# Reading a nanobody interface on a stress-response A/B barrel protein

The target is a stress-response A/B barrel domain-containing protein from Bdelloidea: MLRRAVNGAQSLRHVVLFKFKDTASPADVAKIEREFRALATVKVPQVRQFESGAHVGKENLNQGFTHAFLLTFDNEQDRDTYMAHDDHKAFVKLQQGIVDNKIVLAFWSK

The starting nanobody is: QVQLQESGGGLVQPGGSLRLSCAASGFTSDNAFMSWVRQAPGEGREWVSDIAWRNGRAFYADSVKGRFTIARDNVKNTLYLLMDSLKSDDTAVYYCARWDVSPGGPSSDYNHWGQGTQVTVSS

Folding the sequences together gives this model.
Amino acid sequence: MLRRAVNGAQSLRHVVLFKFKDTASPADVAKIEREFRALATVKVPQVRQFESGAHVGKENLNQGFTHAFLLTFDNEQDRDTYMAHDDHKAFVKLQQGIVDNKIVLAFWSK
Amino acid sequence: QVQLQESGGGLVQPGGSLRLSCAASGFTSDNAFMSWVRQAPGEGREWVSDIAWRNGRAFYADSVKGRFTIARDNVKNTLYLLMDSLKSDDTAVYYCARWDVSPGGPSSDYNHWGQGTQVTVSS
Repeated sequence: MLRRAVNGAQSLRHVVLFKFKDTASPADVAKIEREFRALATVKVPQVRQFESGAHVGKENLNQGFTHAFLLTFDNEQDRDTYMAHDDHKAFVKLQQGIVDNKIVLAFWSK
Repeated sequence: QVQLQESGGGLVQPGGSLRLSCAASGFTSDNAFMSWVRQAPGEGREWVSDIAWRNGRAFYADSVKGRFTIARDNVKNTLYLLMDSLKSDDTAVYYCARWDVSPGGPSSDYNHWGQGTQVTVSS
């Protein structure tokens, strides 16, 4: 059931978690971070906000995922434009050989 | 000719502040990140902060977050690093660097570097 967005805007959030291959160098990880940042802040203007960070939690509950990226979209069309964008496809290809696994969770903020 | 020139380094006591500047010239596009990268004696280069030149979005390494502020002046083509609450661990040569972002493929790594400015934090 769709929520009514009266007097407030819901945001479509994409949380992306990366687990890197054991063979990924610090330079490989830095390249992924920079390229994601460039994709989300410069290459695809439909991304309204981008935040990222390395895991700093003291509980051992991250299951080997060490980096988080949060993208914010105003609407589904902007998200779909991002997902279909050639630079997004190039970034996904760049992850091969560096990123071991990823989790993507998309939701409407409450 | 693309040129980056840092200034503003110096000797400062722990807890002190400094403002670094980087004069940039010869660039034809604002589709880039400008960055501060530092190198302590005997160490590799460490990324400190980036700013996306067109829209001013800034990013920081955890080691400096909350203490350092990156800023840019589009009119003067000048990058700044405002450093507060300086610690001995911040002692390094600070480089201004640029990486151009190109549509349709992976961006290049840093492709322009300044010569650096020394920051020394010592009692």

The site centers on a target helix bearing Arg34, Glu35, Arg37, Ala38, Thr41, Val42 and Lys43, with target Phe50 and Asp87 nearby. It mixes charged side chains with small ones suited to nonpolar packing, and all three binding loops of the nanobody (CDR1, CDR2 and CDR3) meet it. Numbering is sequential along each chain, not an antibody scheme. Residues belong to the binder unless marked as the target's.

All structures and binding effects here are computed; none is measured. Each variant is made from, and compared with, the current lead, the best design so far.

## Over the central helix

The first variant combines Phe33→Ile in CDR1 with Ser102→Arg in CDR3. Phe33 rests on target Arg37, Ala38 and Val42, while Ser102 grazes target Lys43. Predicted affinity rises, and both mutations enter the current lead. Ile33 still covers target Ala38 and Val42, Asn31 now reaches that valine, and Arg102 stays peripheral. Some CDR3 hydrogen bonds disappear. The smaller isoleucine may seat CDR1 better, but neither mutation is tested alone.

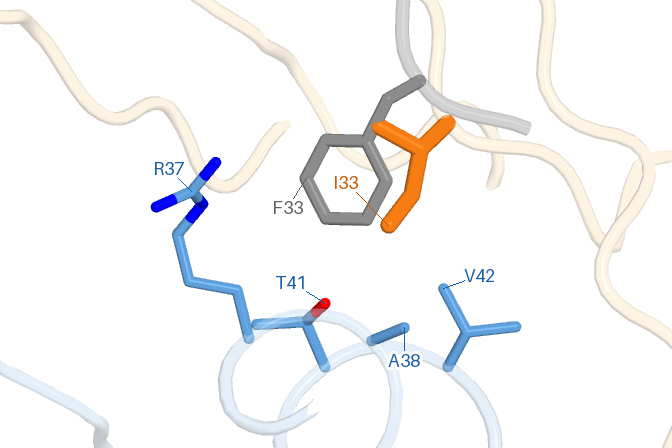
Phe33→Ile beside target Arg37, Ala38, Thr41 and Val42, with the old side chain gray, the new orange and target residues blue. These views use one predicted model apiece and draw its polar contacts as dashes; the text follows the consensus of the predictions, so the two can differ.

Trp99→Arg replaces a CDR3 ring that lies across target Arg34, Glu35 and Ala38. The variant ranks far lower. No reliable binding arrangement emerges, suggesting that in this setting a flexible, charged chain cannot stand in for the broad ring.

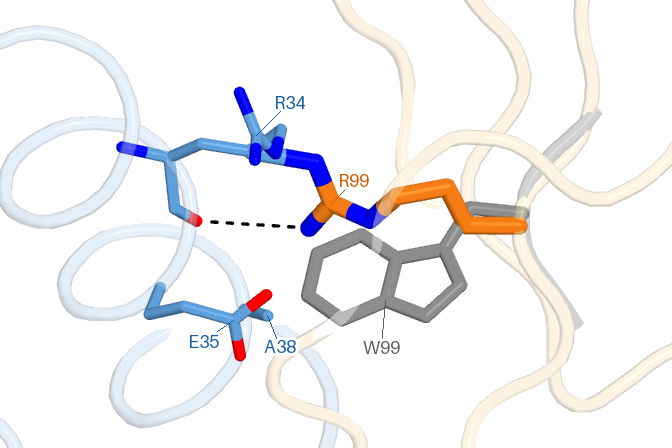
Trp99→Arg with target Arg34, Glu35 and Ala38.

## The CDR3 loop and its neighbors

Asn55→Leu, Val101→Gly and Gly104→Leu come together. Asn55 hydrogen-bonds to the backbone of target Thr41, Val101 sits against target Val42 and Lys43, and the Gly104 backbone bonds to target Asp87. Predicted affinity falls steeply, and the binder's placement becomes uncertain. Losing a polar group, removing nonpolar surface or altering loop flexibility could each be responsible.

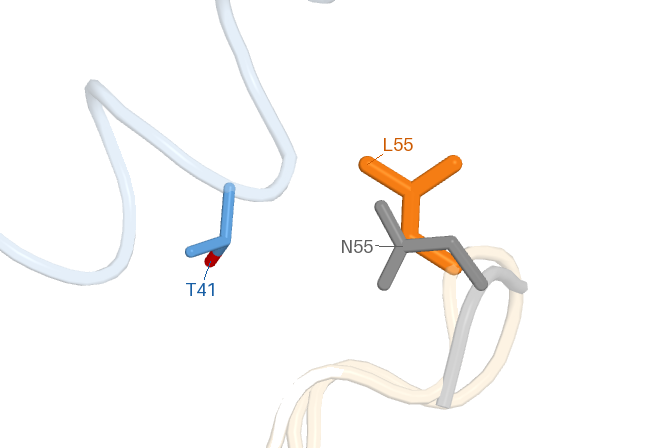
Asn55→Leu near target Thr41, overlaid on the current lead's pose.

Pro103→Asn changes a residue that only brushes target Asp87. This variant ranks lower. Asn103 makes faint contact with target Lys43 and Asp87, and Asn31 leaves target Val42. Proline restricts the backbone, so its value may lie in shaping the loop.

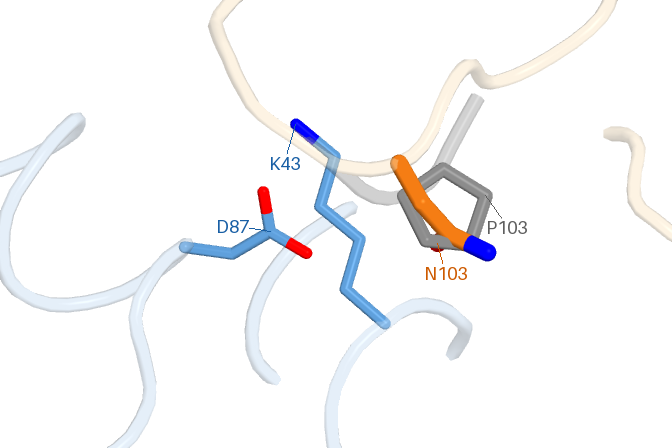
Pro103→Asn beside target Lys43 and Asp87.

Ser108→Thr adds a methyl group to a residue whose backbone hydrogen-bonds to target Glu35. Predicted affinity falls. That bond is lost, as is the contact of Asn31 with target Val42. Threonine branches close to the backbone and may disturb the geometry the bond needs.

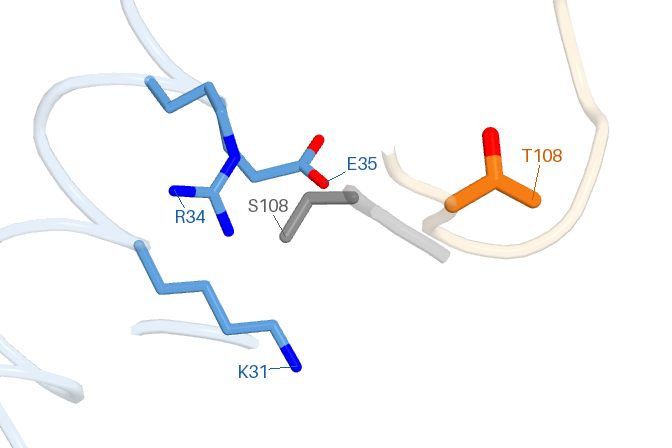
Ser108→Thr with target Lys31, Arg34 and Glu35.

Gly104→Arg adds a long side chain where the backbone bonds to target Asp87. The result is a large fall in predicted affinity. Arg104 keeps the bond and even forms a salt bridge with target Asp86, though Asn31 loses target Val42. Glycine allows backbone shapes that strain other residues, which may matter more here than an added charge pair.

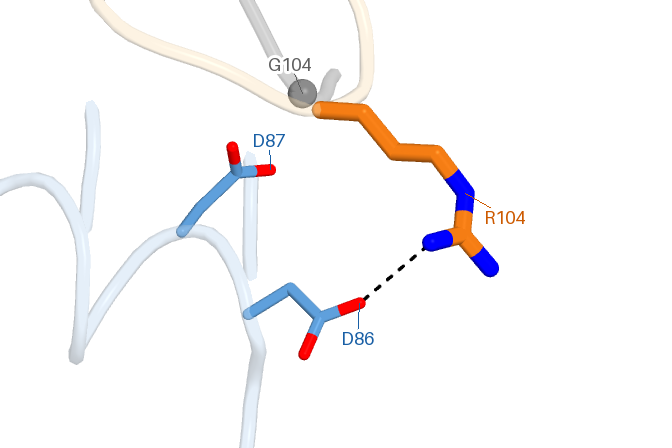
Gly104→Arg beside target Asp86 and Asp87.

Trp99→Tyr puts a smaller ring in place of the one spanning target Arg34, Glu35 and Ala38. The variant ranks lower. Of these, Tyr99 keeps only Ala38, and Asn31 again leaves target Val42. New bonds from the Gly105 backbone to target Lys43 and Asp87 apparently do not repay the lost packing.

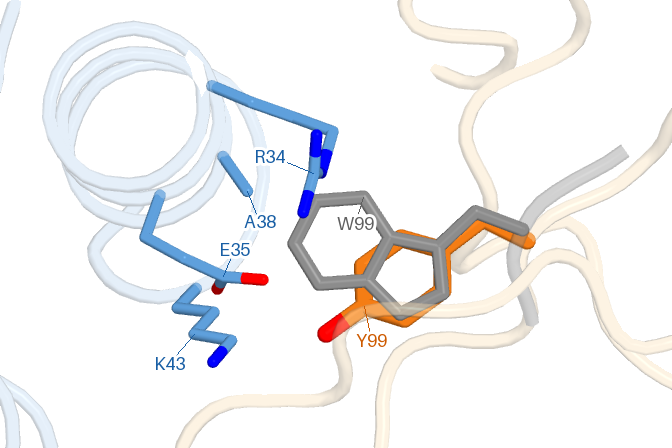
Trp99→Tyr with target Arg34, Glu35, Ala38 and Lys43.

## Around target Arg37 and Thr41

Asp50→Thr removes the CDR2 carboxylate that forms a salt bridge with target Arg37. Predicted affinity drops sharply. The binder has no dependable pose, plausibly because neutral threonine leaves the arginine without a countercharge.

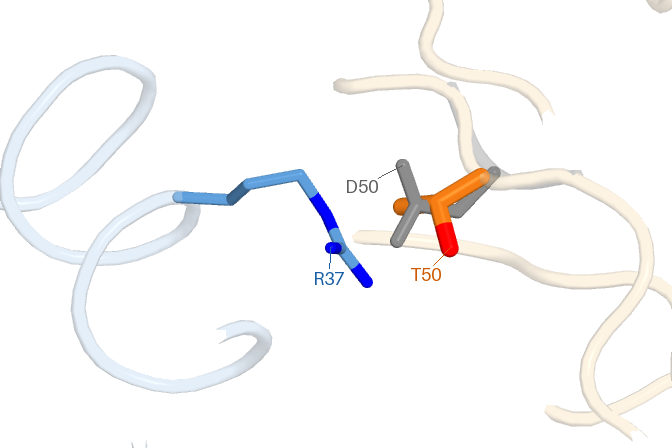
Asp50→Thr near target Arg37, overlaid on the current lead's pose.

The next variant carries Arg57→Met, Trp99→Arg and Gly105→Glu. Arg57 bonds to the backbone of target Ala40 and Val47 and leans on target Thr41. Trp99 covers target Arg34, Glu35 and Ala38, and Gly105 skims target Lys43 and Asp87. The combination ranks far higher and becomes the current lead.

Met57 retains the contact with target Thr41. Arg99 lies along target Arg34 and bonds to its backbone despite their like charges, and the Glu105 backbone bonds to target Lys43. Ile33 and Asp50 gain packing against target Arg37, and the Ser107 backbone bonds to target Glu35. Since Trp99→Arg alone ranks far lower, its effect depends on its companions. Perhaps removing Arg57 and adding Glu105 offsets its charge near a helix rich in basic residues.

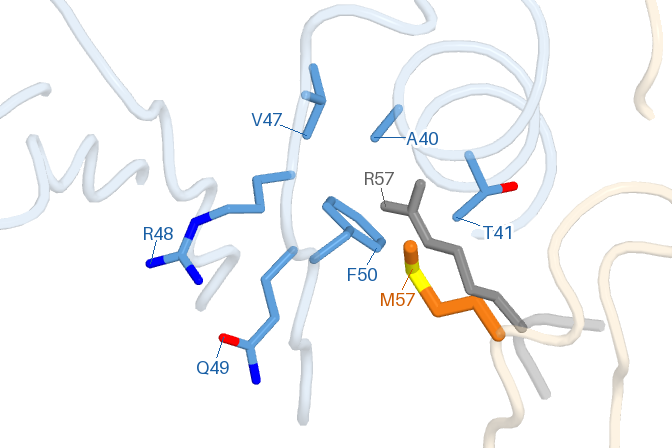
Arg57→Met among target Ala40, Thr41, Val47 and Phe50.

Asn31→Leu and Asn55→His alter residues that, respectively, touch target Val42 and bond to the backbone of target Thr41. Predicted affinity falls a long way. Leu31 keeps its contact, but His55 loses the bond, and Asp50, Ser107 and Ser108 also shed contacts. The spread of losses suggests that the binder sits differently.

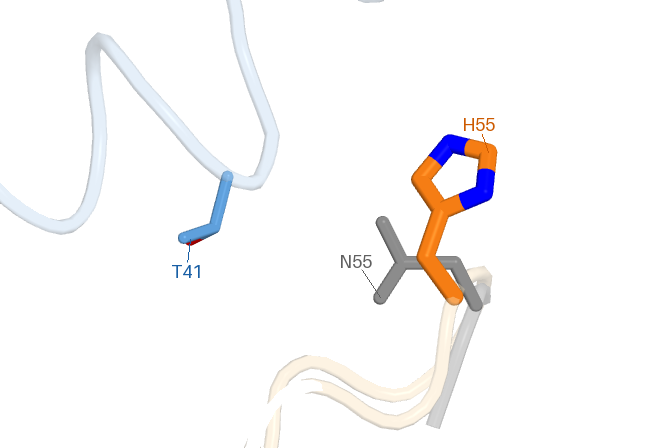
Asn55→His beside target Thr41.

Ile33→Val, Ala52→Val and Tyr110→Phe span all three loops. Ile33 covers target Arg37, Ala38 and Val42, Ala52 just reaches target Thr41 and Val42, and Tyr110 rests on target Arg34. The variant ranks far lower. Val52 meets target Val42, but Val33 hardly engages, Phe110 has no stable partner, and Asn55 and Arg99 lose their bonds to the target backbone. Trimming positions 33 and 110 may loosen the fit, though the effects cannot be separated.

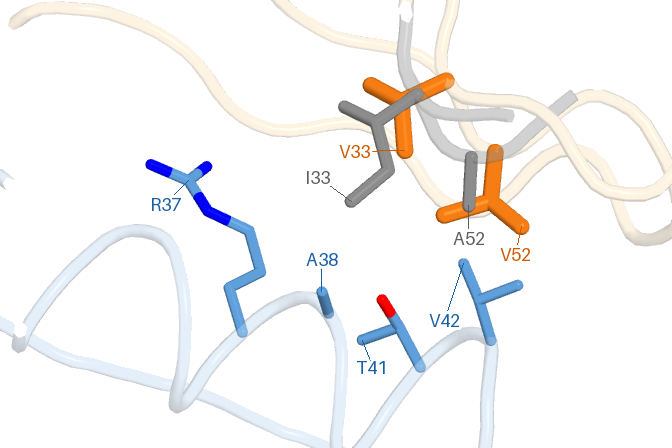
Ile33→Val and Ala52→Val with target Arg37, Ala38, Thr41 and Val42.

Asp50→Gly is paired with Pro106→Gln. Asp50 both presses against target Arg37 and pairs with its charge, while Pro106 lightly touches target Glu35. A steep fall in predicted affinity follows, with no convincing bound pose. Loss of the salt bridge is a likely cause, as with threonine, although replacing proline may contribute.

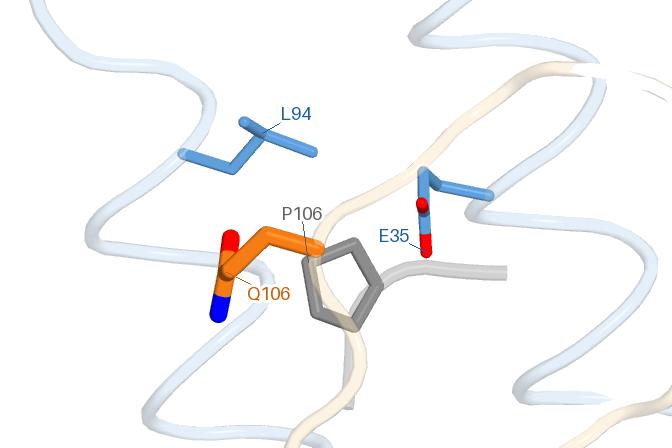
Pro106→Gln near target Glu35 and Leu94, overlaid on the current lead's pose.

## Along both flanks of the helix

Met57→Glu and Arg99→Gln change the residues lying on target Thr41 and Arg34, respectively. This pair ranks far lower. Glu57 bonds to the backbone of target Phe50 and Asp109 gains a salt bridge with target Arg34, but Gln99 makes only glancing contact and Asn55 loses its bond. The new polar links seem a poor trade for close packing.

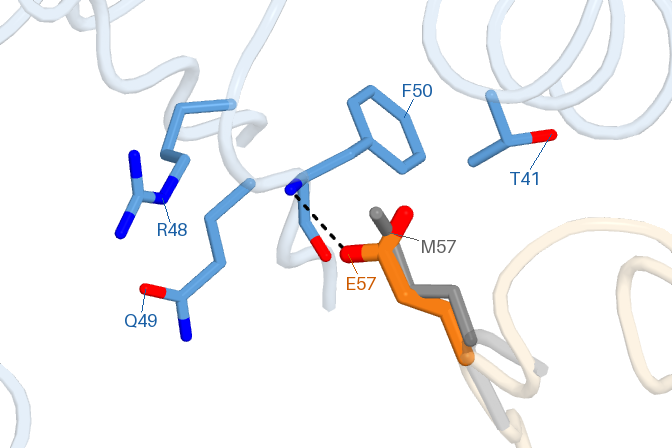
Met57→Glu with target Thr41, Arg48, Gln49 and Phe50.

Pro106→Arg and Ser107→Tyr enlarge adjacent residues. Pro106 grazes target Glu35, while Ser107 hydrogen-bonds to target Lys43 and, through its backbone, to target Glu35. Predicted affinity falls sharply. Tyr107 exchanges those bonds for packing against target Lys31 and Glu35, and Arg99 pairs with that glutamate, but Ile33 and Asp50 lose packing against target Arg37. The added bulk may tilt the binder.

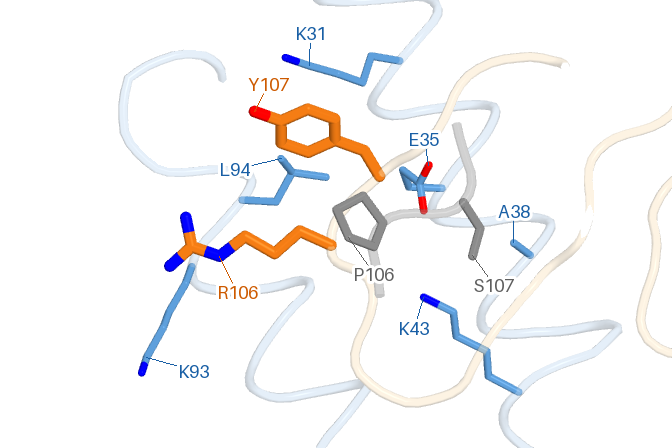
Ser107→Tyr and Pro106→Arg among target Lys31, Glu35, Lys43, Lys93 and Leu94.

Phe59→Leu accompanies Pro103→Ile. Phe59 nestles against target Arg37, Thr41 and Phe50, and Pro103 brushes target Asp87. The variant ranks lower. Ile103 gains contact with target Lys43, but Leu59 misses target Thr41, and framework Trp47 leaves target Arg37. Either the ring or the proline's stiffness may be missed.

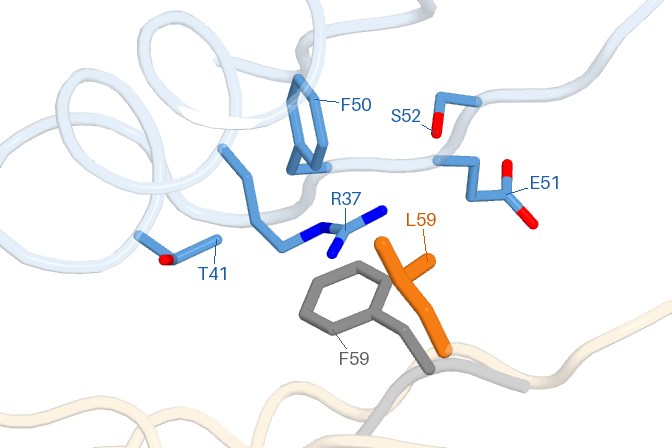
Phe59→Leu beside target Arg37, Thr41 and Phe50.

Gly104→His, Glu105→Tyr and Ser107→Glu replace residues whose backbones bond to target Asp87, Lys43 and Glu35, respectively. Predicted affinity falls greatly. Those bonds survive, but Glu107 loses serine's bond to target Lys43 and brings a negative charge close to target Glu35. Ile33, Asp50 and Arg99 also lose contacts. Repulsion and the loss of glycine are both plausible causes.

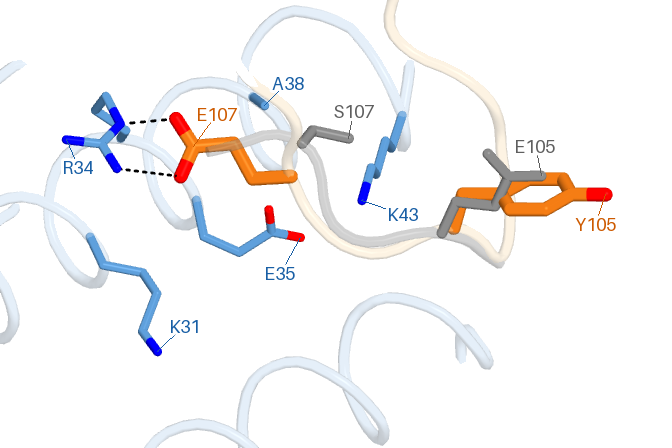
Ser107→Glu and Glu105→Tyr with target Lys31, Arg34, Glu35, Ala38 and Lys43.

## Facing target Thr41, Lys43 and Arg34

Ala52→Val now appears alone, at a position in slight contact with target Thr41 and Val42. Predicted affinity rises, making this variant the current lead. Val52 settles against target Thr41, while Asn55 and Met57 give up their contacts with it. Valine probably fills space that alanine leaves open. The earlier fall with Val52 therefore seems to stem from its companions or from the combination.

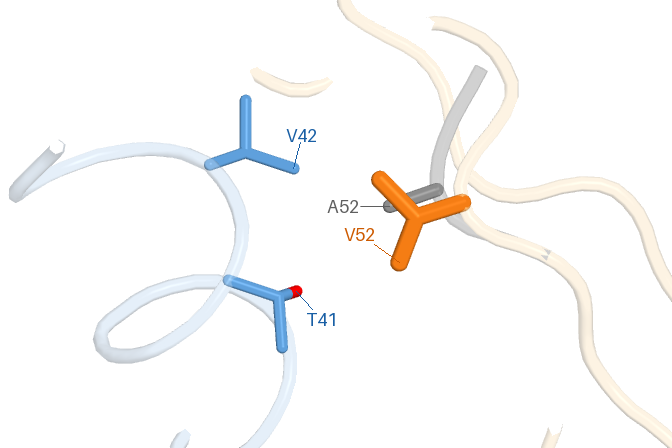
Ala52→Val beside target Thr41 and Val42.

Asn55→Met, Glu105→Gln and Tyr110→Gln are made together. Asn55 now lacks a steady partner, the Glu105 backbone bonds to target Lys43, and Tyr110 lies on target Arg34. The variant ranks far lower. Met55 stays unengaged and Gln105 keeps the bond, but Gln110 lets go, and Ile33, Ser107 and Ser108 lose contacts. New salt bridges from Arg99 and Asp109 apparently cannot make up for the missing ring or negative charge.

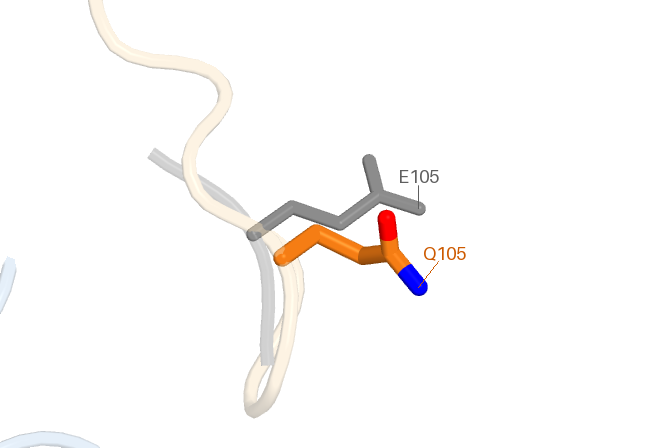
Glu105→Gln, with no target residue near enough to draw.

Asp50→Glu, Glu105→Thr and Tyr110→Phe alter the partners of target Arg37, Lys43 and Arg34, respectively. Predicted affinity falls steeply. Each new residue preserves its predecessor's contacts, so these do not explain the result. Ile33 and Trp47 do lose target Arg37, hinting that the longer glutamate may displace it.

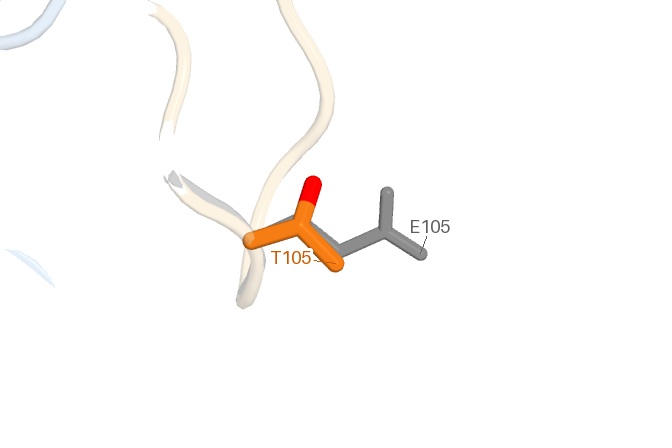
Glu105→Thr, with no target residue within drawing range.

## The whole interface

The best design carries Phe33→Ile, Ala52→Val, Arg57→Met, Trp99→Arg, Ser102→Arg and Gly105→Glu. It ranks far higher than the start and has a confidently predicted interface.

Its sequence is: QVQLQESGGGLVQPGGSLRLSCAASGFTSDNAIMSWVRQAPGEGREWVSDIVWRNGMAFYADSVKGRFTIARDNVKNTLYLLMDSLKSDDTAVYYCARRDVRPGEPSSDYNHWGQGTQVTVSS

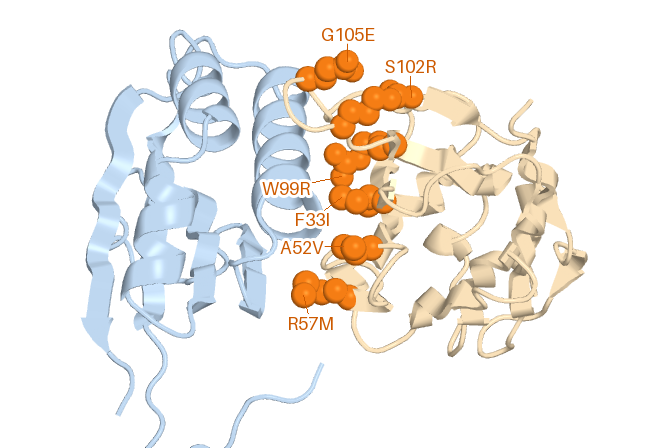
The final complex, with the target pale blue, the binder pale orange and mutated side chains as orange spheres.

The predictions favor a binder that surrounds target Arg37, with Asp50 supplying a short acidic side chain and Ile33, Trp47 and Phe59 packing around it. Branched nonpolar residues (Ile33, Val52 and Val101) suit the patch of target Ala38, Thr41 and Val42. Tyr110 and Arg99 cover target Arg34, although Arg99 is favored only in a design that also gains Met57 and Glu105.

CDR3 binds largely through its backbone in these models, and they favor keeping Pro103, Gly104 and the small serines at 107 and 108. They argue against neutralizing Asp50, enlarging the glycine or those serines and, less directly, trimming Ile33 or Tyr110 or placing an acid beside target Glu35. Extra salt bridges do not reliably raise predicted affinity, so preserving loop shape and packing along the helix comes first.